# Refining a minibinder against a phage-related protein

The target is a phage-related protein from Eubacteriales.

Target sequence: MQTLIKFGSFTPISPRSYAVQRSDLDSEDSGRSETGKMFRNRIRAGVYKIQVTWRVNRSQLSAIANAISPDSFSATFFDPTTASTKTCTMYAGDRSATMVLNADTAAETLWDLSVNFIEY

Starting binder: SRLPLTYLEPAAAPLFEEFARRGVVFKYDGEEPRFYAEIEDEELRREFRREYERFEEEERRRRQ

This is the structural model for those sequences.
């Protein structure tokens, strides 16, 4: 299976769910203004947002949490709308972990880790 | 309300980018595994299905 998302040299397990969106839907009109307006359009235009859910044990959860713990990081991901791989600087927004299997040991307990990534 | 996608190729980008601008979301389900087009609006869903099936037919012929 093709890698959908990785963080620098760290490649997590395949996601349980994965979606890529851009926050700006009128990109054809951007770029026609003074520097201030162009700056605002650039910030809004072409901002990638990636929603990922991984099903992970404790070790896998820790590895992903560690990789995304910096204030920002390089993410390389597959964009299905262009069928191409993109690299950009992102940060982790909202995150949650939901227990899906309460195993006998903490190491074997399974979690659904959900993270929203936002392009810087 | 899901349309499974068999062609995730660069040639589909004009089609996929157009419908993404109109609100179509392309999501991956790791249990399948595959990408789907999720479309809430029934009219948009029918339009996308028609255009995607036409694209698939054209691509199949080109590969022969």
């Amino acid at each position: 299976m093709q890698t959908l998302i990785k963080f620098g040299s760290f490649t997590p397990i395949s996601p349980r769910s994965y979606a890529v969106q851009r926050s700006d839907l009128d990109s054809e009109d951007s770029g026609r203004s003074e520097t201030g307006k162009m700056f605002r359009n650039r910030i809004r235009a072409g901002v990638y947002k990636i929603q990922v859910t991984w099903r992970v044990n404790r070790s896998q959860l820790s590895a992903i949490a560690n990789a995304i713990s910096p204030d920002s990081f390089s993410a390389t991901f597959f964009d299905p709308t262009t069928a191409s791989t993109k690299t950009c600087t992102m940060y982790a927004g909202d995150r949650s972990a939901t227990m899906v299997l309460n195993a006998d040991t903490a190491a074997e307990t399974l979690w659904d880790l959900s993270v929203n990534f936002i392009e810087y | 309300s899901r349309l499974p996608l068999t062609y995730l190729e660069p040639a589909a980008a004009p089609l996929f980018e157009e419908f993404a601008r109109r609100g179509v979301v392309f999501k991956y389900d790791g249990e399948e595994p595959r990408f789907y087009a999720e479309i809430e609006d029934e009219e948009l869903r029918r339009e996308f299905r028609r255009e995607y099936e036409r694209f698939e037919e054209e691509e199949r012929r080109r590969r022969q």

All structures here are computed models, and every binding outcome is a prediction drawn from them rather than a measurement.

## Round 1: P10M

Is it true that the P10M variant binds more poorly than the starting binder, our first template? Yes, it is predicted to bind far more poorly.

P10, in the binder's first helix, rests against target A83, whereas methionine only grazes T82 and A83. The compact proline ring probably fits here better than a long, flexible chain. The template keeps P10.

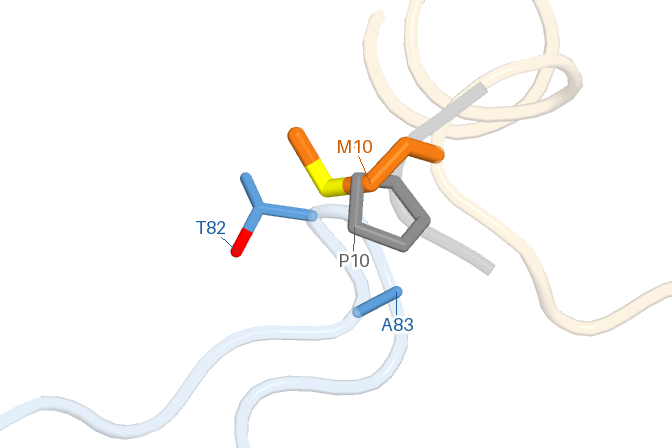
P10M near target T82 and A83, with the old side chain gray, the new one orange and target residues blue. Throughout, dashed lines are the polar contacts of just the one model drawn; the description keeps to bonds found in a majority of the models.

## Round 2: F35M

Could F35M be a favorable change? No, the prediction is strongly unfavorable.

F35, on the binder's third strand, nestles against a hydrophobic patch of target L4, Y18, F78 and P80. With methionine, the model finds no reliable binding arrangement, which suggests that a greasy side chain alone is not enough. F35 stays.

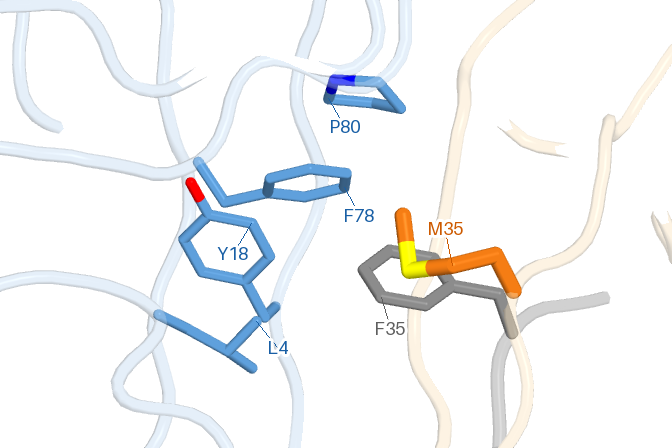
F35M with target L4, Y18, F78 and P80.

## Round 3: E17R

Does E17R compromise binding relative to the template? Yes, predicted binding weakens.

E17, in the binder's first helix, lies against target T81 and T82. Arginine hardly reaches either, and binder P10 loses its contact with target A83. The longer, positive side chain may unsettle how the helix sits, and the mutation is dropped.

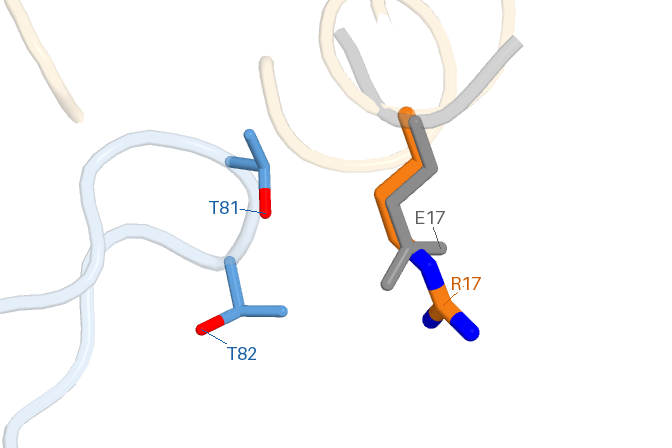
E17R beside target T81 and T82.

## Round 4: P33R

Is P33R a good idea or a bad one? A good one: predicted affinity rises.

Neither proline nor arginine at this position in the binder's third strand touches the target consistently, so the contacts do not explain the gain. One possibility is that the strand forms more readily without proline. P33R enters the template.

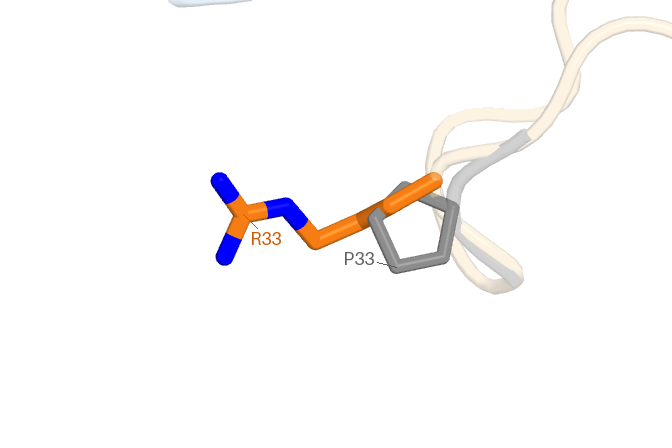
P33R, with no target residue close enough to be drawn.

## Round 5: F35I

Would F35I help or hurt the interaction? It is predicted to hurt badly.

In this template, binder F35 meets target M1 as well as L4, Y18, F78 and P80. The isoleucine variant cannot be placed with confidence, perhaps because a short, branched side chain cannot cover the patch as a flat ring does. F35 remains.

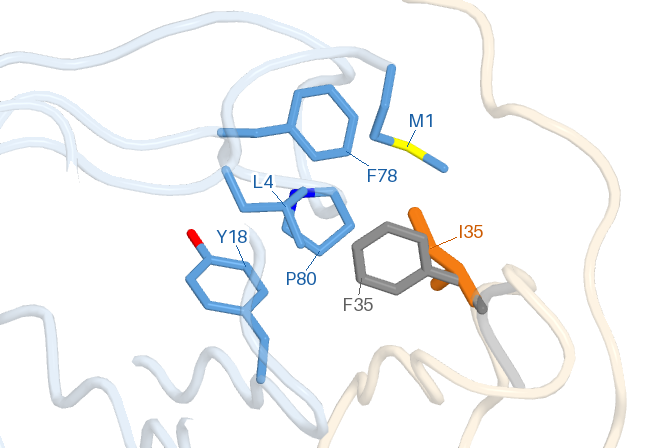
F35I with target M1, L4, Y18, F78 and P80.

## Round 6: E17I

Can E17I be regarded as beneficial? No, it makes little difference to the prediction.

Isoleucine only brushes target T81 and T82, where binder E17 sits more closely. Neither that closeness nor the negative charge seems essential in this template, which stays unchanged.

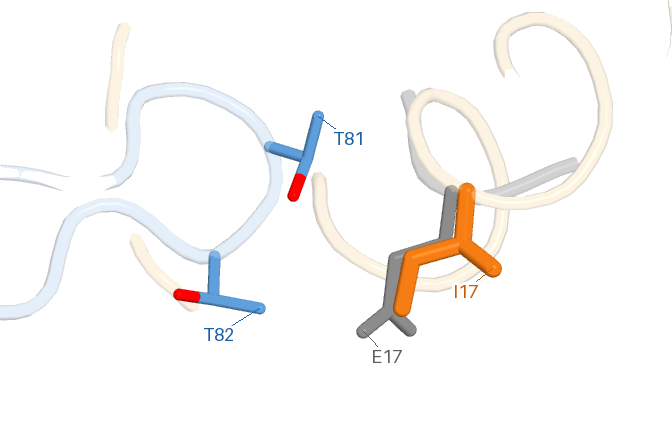
E17I beside target T81 and T82.

## Round 7: F35Y

Should we expect the F35Y variant to bind more poorly than the template? Yes, its predicted binding is much weaker.

Tyrosine adds only a hydroxyl to the ring that meets target M1, L4, Y18, F78 and P80, yet no dependable complex emerges. A likely reason is the cost of burying a polar group in a hydrophobic patch. The template keeps F35.

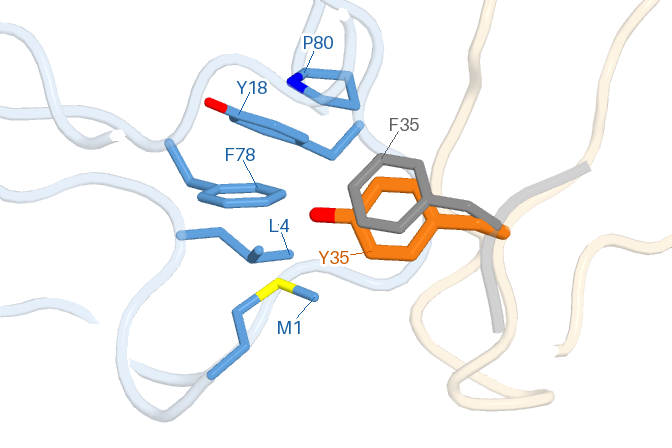
F35Y laid onto the earlier design's pose, with target M1, L4, Y18, F78 and P80.

## Round 8: E17T

Could we call E17T favorable? It comes out neutral in the prediction, neither favorable nor harmful.

Like isoleucine, threonine trades glutamate's packing against target T81 and T82 for a light touch. Both uncharged replacements are tolerated, hinting that arginine's trouble lies in its charge or length. Binder E17 stays.

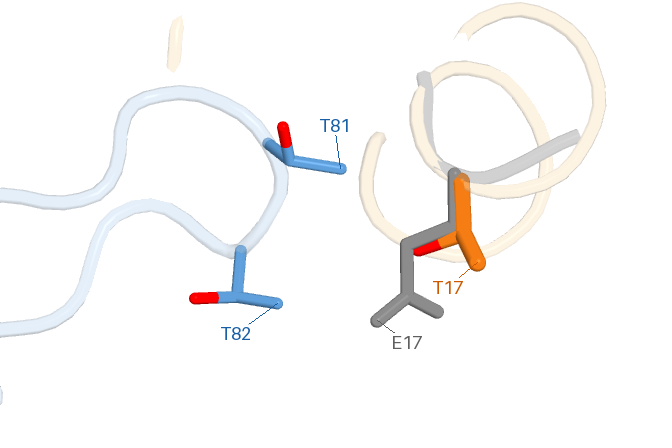
E17T beside target T81 and T82.

## Round 9: V25P

Does V25P compromise binding? Yes, severely, according to the model.

V25, on the binder's second strand, leans on target Q21, which proline scarcely reaches. Binder P10 also leaves target A83, while binder A20 meets target T81. Proline restricts the backbone and lacks an amide hydrogen, so it may distort a strand that pairs with the target. V25 is retained.

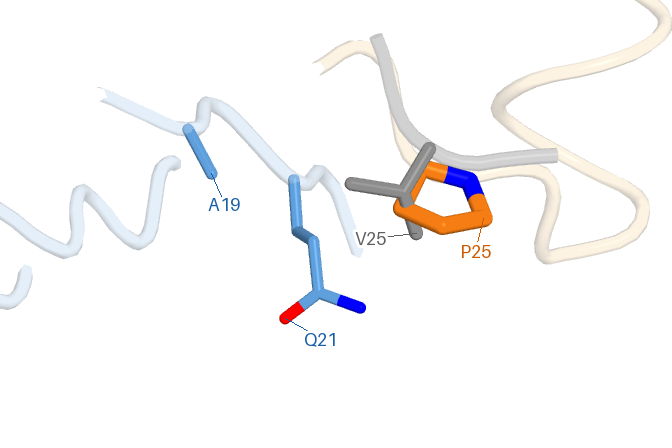
V25P near target A19 and Q21.

## Round 10: P10V

What about P10V: good idea or bad? Bad, as predicted binding drops.

Valine skims target T82 and A83 instead of settling on A83, and a new contact between binder R33 and target M1 does not compensate. Since methionine also falls short, proline's particular shape near the start of the helix seems to matter. P10 stays.

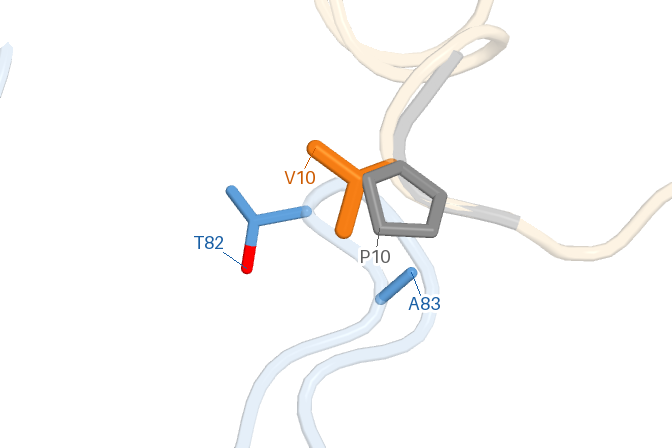
P10V near target T82 and A83.

## Round 11: F35W

Would F35W help or hurt? It is predicted to help.

Tryptophan keeps target L4, Y18, F78 and P80, though not M1. Elsewhere, binder E17 gives up target T81 and forms a salt bridge with target R22, which binder A20 now touches too. Binder F26 gains a backbone hydrogen bond with target V20.

Unlike methionine or isoleucine, tryptophan offers a broad aromatic face, and it lacks tyrosine's projecting hydroxyl. It may thereby seat the binder in a way that permits the new contacts. F35W joins P33R in the template.

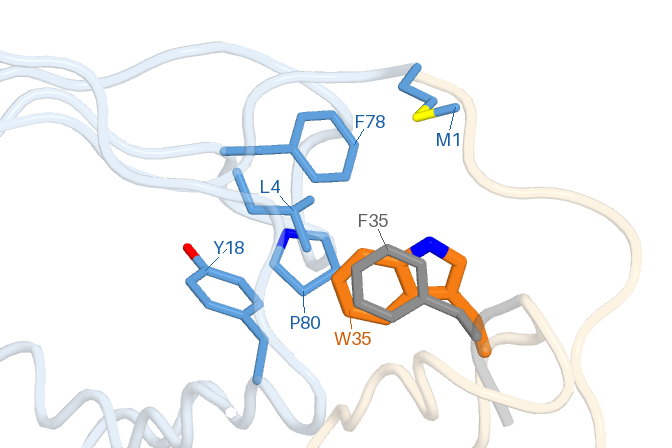
F35W with target M1, L4, Y18, F78 and P80.

## Round 12: V25F

Can V25F be counted as beneficial? No, it is modeled as highly detrimental.

Phenylalanine keeps valine's contact with target Q21. However, binder A20 loses target R22 and binder W35 loses target L4, while binder E17 regains target T81. The bulky ring may shift the binder's seating. The mutation is discarded.

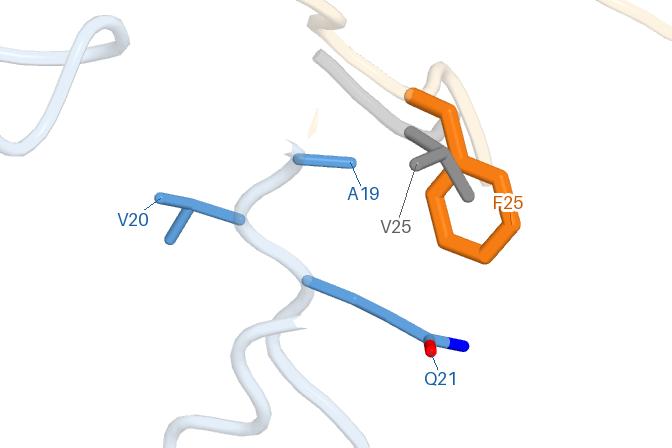
V25F near target A19, V20 and Q21.

## Round 13: E56L

Is the E56L variant a poorer binder than the template? No, it is predicted to bind more strongly.

Position 56, in the binder's second helix, has no lasting target contact with either side chain, but binder L8 now settles against target F78. Leucine might act indirectly by improving the binder's own packing. E56L is carried forward with P33R and F35W.

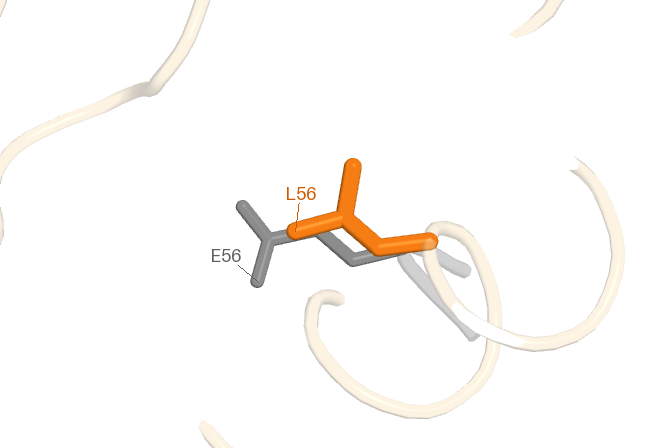
E56L, with no target residue near enough to show.

## Round 14: F26Q

Might F26Q be a favorable change? No, the computed outcome is unfavorable.

F26, on the binder's second strand, covers target P80 and T81 and shares a backbone hydrogen bond with target V20. Glutamine still touches P80 and hydrogen-bonds to P80 and T81, but the V20 bond disappears.

Binder L8 and A13 also lose target F78 and T82, respectively, and the salt bridge to target R22 breaks, although binder E17 and Y28 gain packing with target T81 and Y18. New polar bonds apparently cannot replace the aromatic ring, so F26 stays.

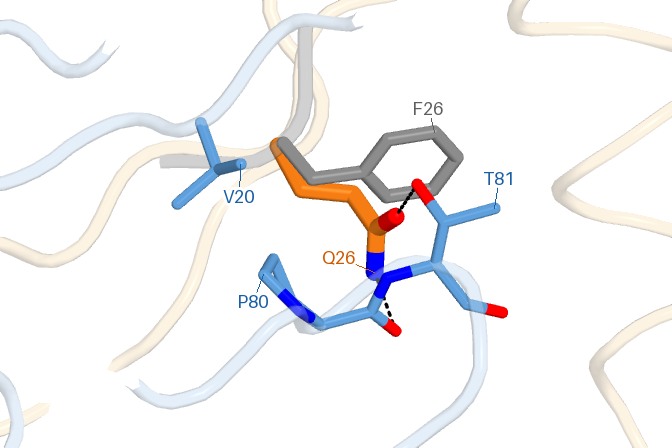
F26Q with target V20, P80 and T81.

## Round 15: E9Y

Does E9Y compromise binding? No, its predicted binding roughly matches the template's.

From this binder loop, glutamate and tyrosine alike merely graze target A83, so an aromatic ring seems to have little to work with. The template keeps E9.

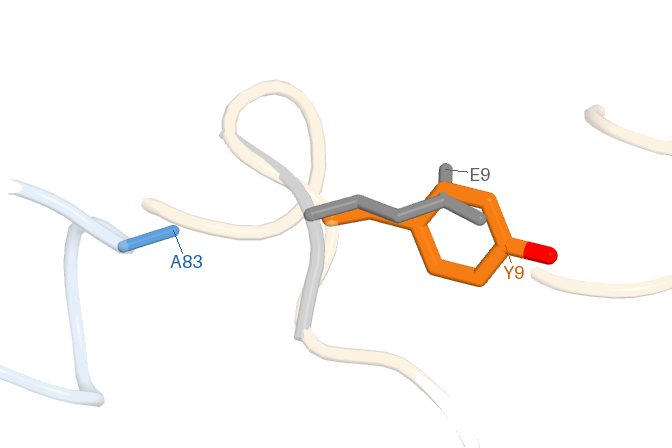
E9Y near target A83.

## Round 16: V25F

With E56L in place, is V25F a good idea or a bad one? A bad one: predicted binding falls sharply.

Where valine meets target Q21, the ring now spreads over target A19, V20, Q21 and Q51, and binder Y28 gains packing with target Y18. Yet binder A20 again loses target R22. Touching more of the target need not mean fitting it better, and V25 remains.

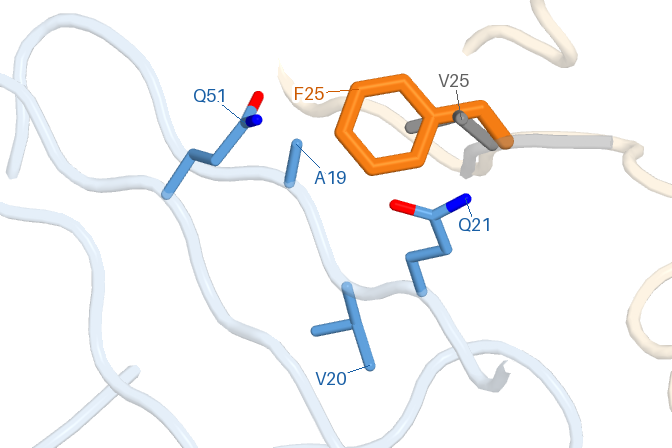
V25F with target A19, V20, Q21 and Q51.

## Round 17: E17G

Would E17G help or hurt the interaction? In the model, it hurts greatly.

Binder E17 now pairs with target R22 and rests on T82. Glycine loses both and only brushes target T81, and new packing of binder A20 and Y28 against target T81 and Y18 does not make up for it.

The neutral isoleucine and threonine results come from a template without the salt bridge. This loss may therefore reflect the missing bridge, glycine's tendency to loosen helices, or both. E17 stays.

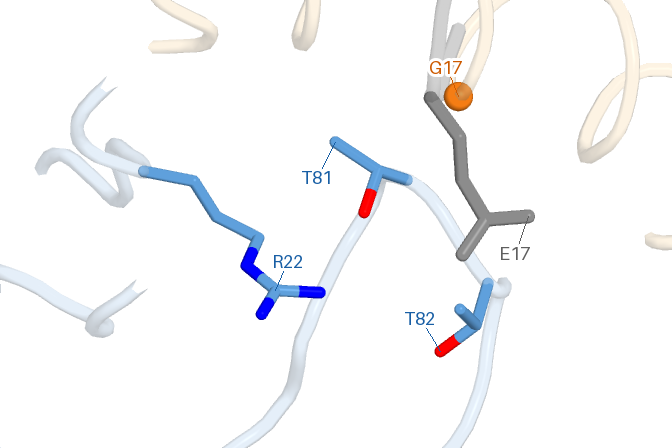
E17G with target R22, T81 and T82.

## What this target wants from a binder

The best design carries P33R, F35W and E56L. It has a confidently modeled interface and is predicted to bind far better than the starting binder.

Its sequence: SRLPLTYLEPAAAPLFEEFARRGVVFKYDGEERRWYAEIEDEELRREFRREYERFLEEERRRRQ

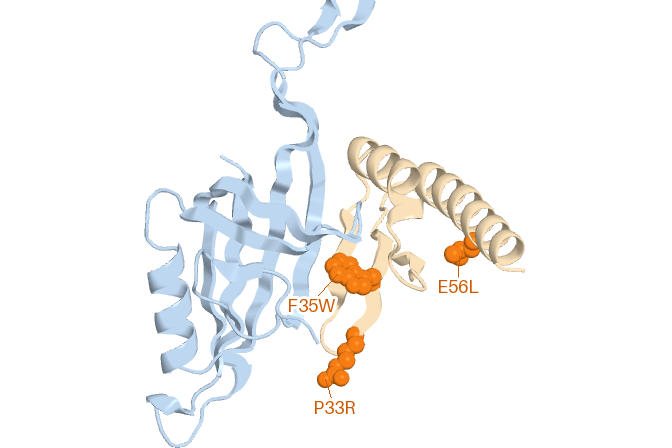
The whole final complex, with the target pale blue, the binder pale orange and side chains that differ from the start as orange spheres.

The predictions favor a binder that pairs its backbone with the target's strand: binder F26, Y28 and G30 hydrogen-bond to target V20, Y18 and R16, respectively. Beside them, binder position 25 does best with a compact valine against target Q21, rather than proline or phenylalanine.

They also favor aromatic cover for the target's hydrophobic surface. Tryptophan is the best residue tried at binder position 35, against target Y18, F78 and P80, followed by phenylalanine; methionine, isoleucine and tyrosine are ones to avoid. Binder position 26 prefers phenylalanine to glutamine over target P80 and T81.

Along the first helix, binder P10, A13 and F16 line the target's T81 to A83 stretch, with proline preferred to methionine or valine at position 10. Binder glutamates E17 and E31 pair with target R22 and R16, and arginine and glycine are disfavored at position 17. Away from direct contact, the predictions favor arginine at binder position 33 and leucine at 56, possibly because they support the binder's own fold.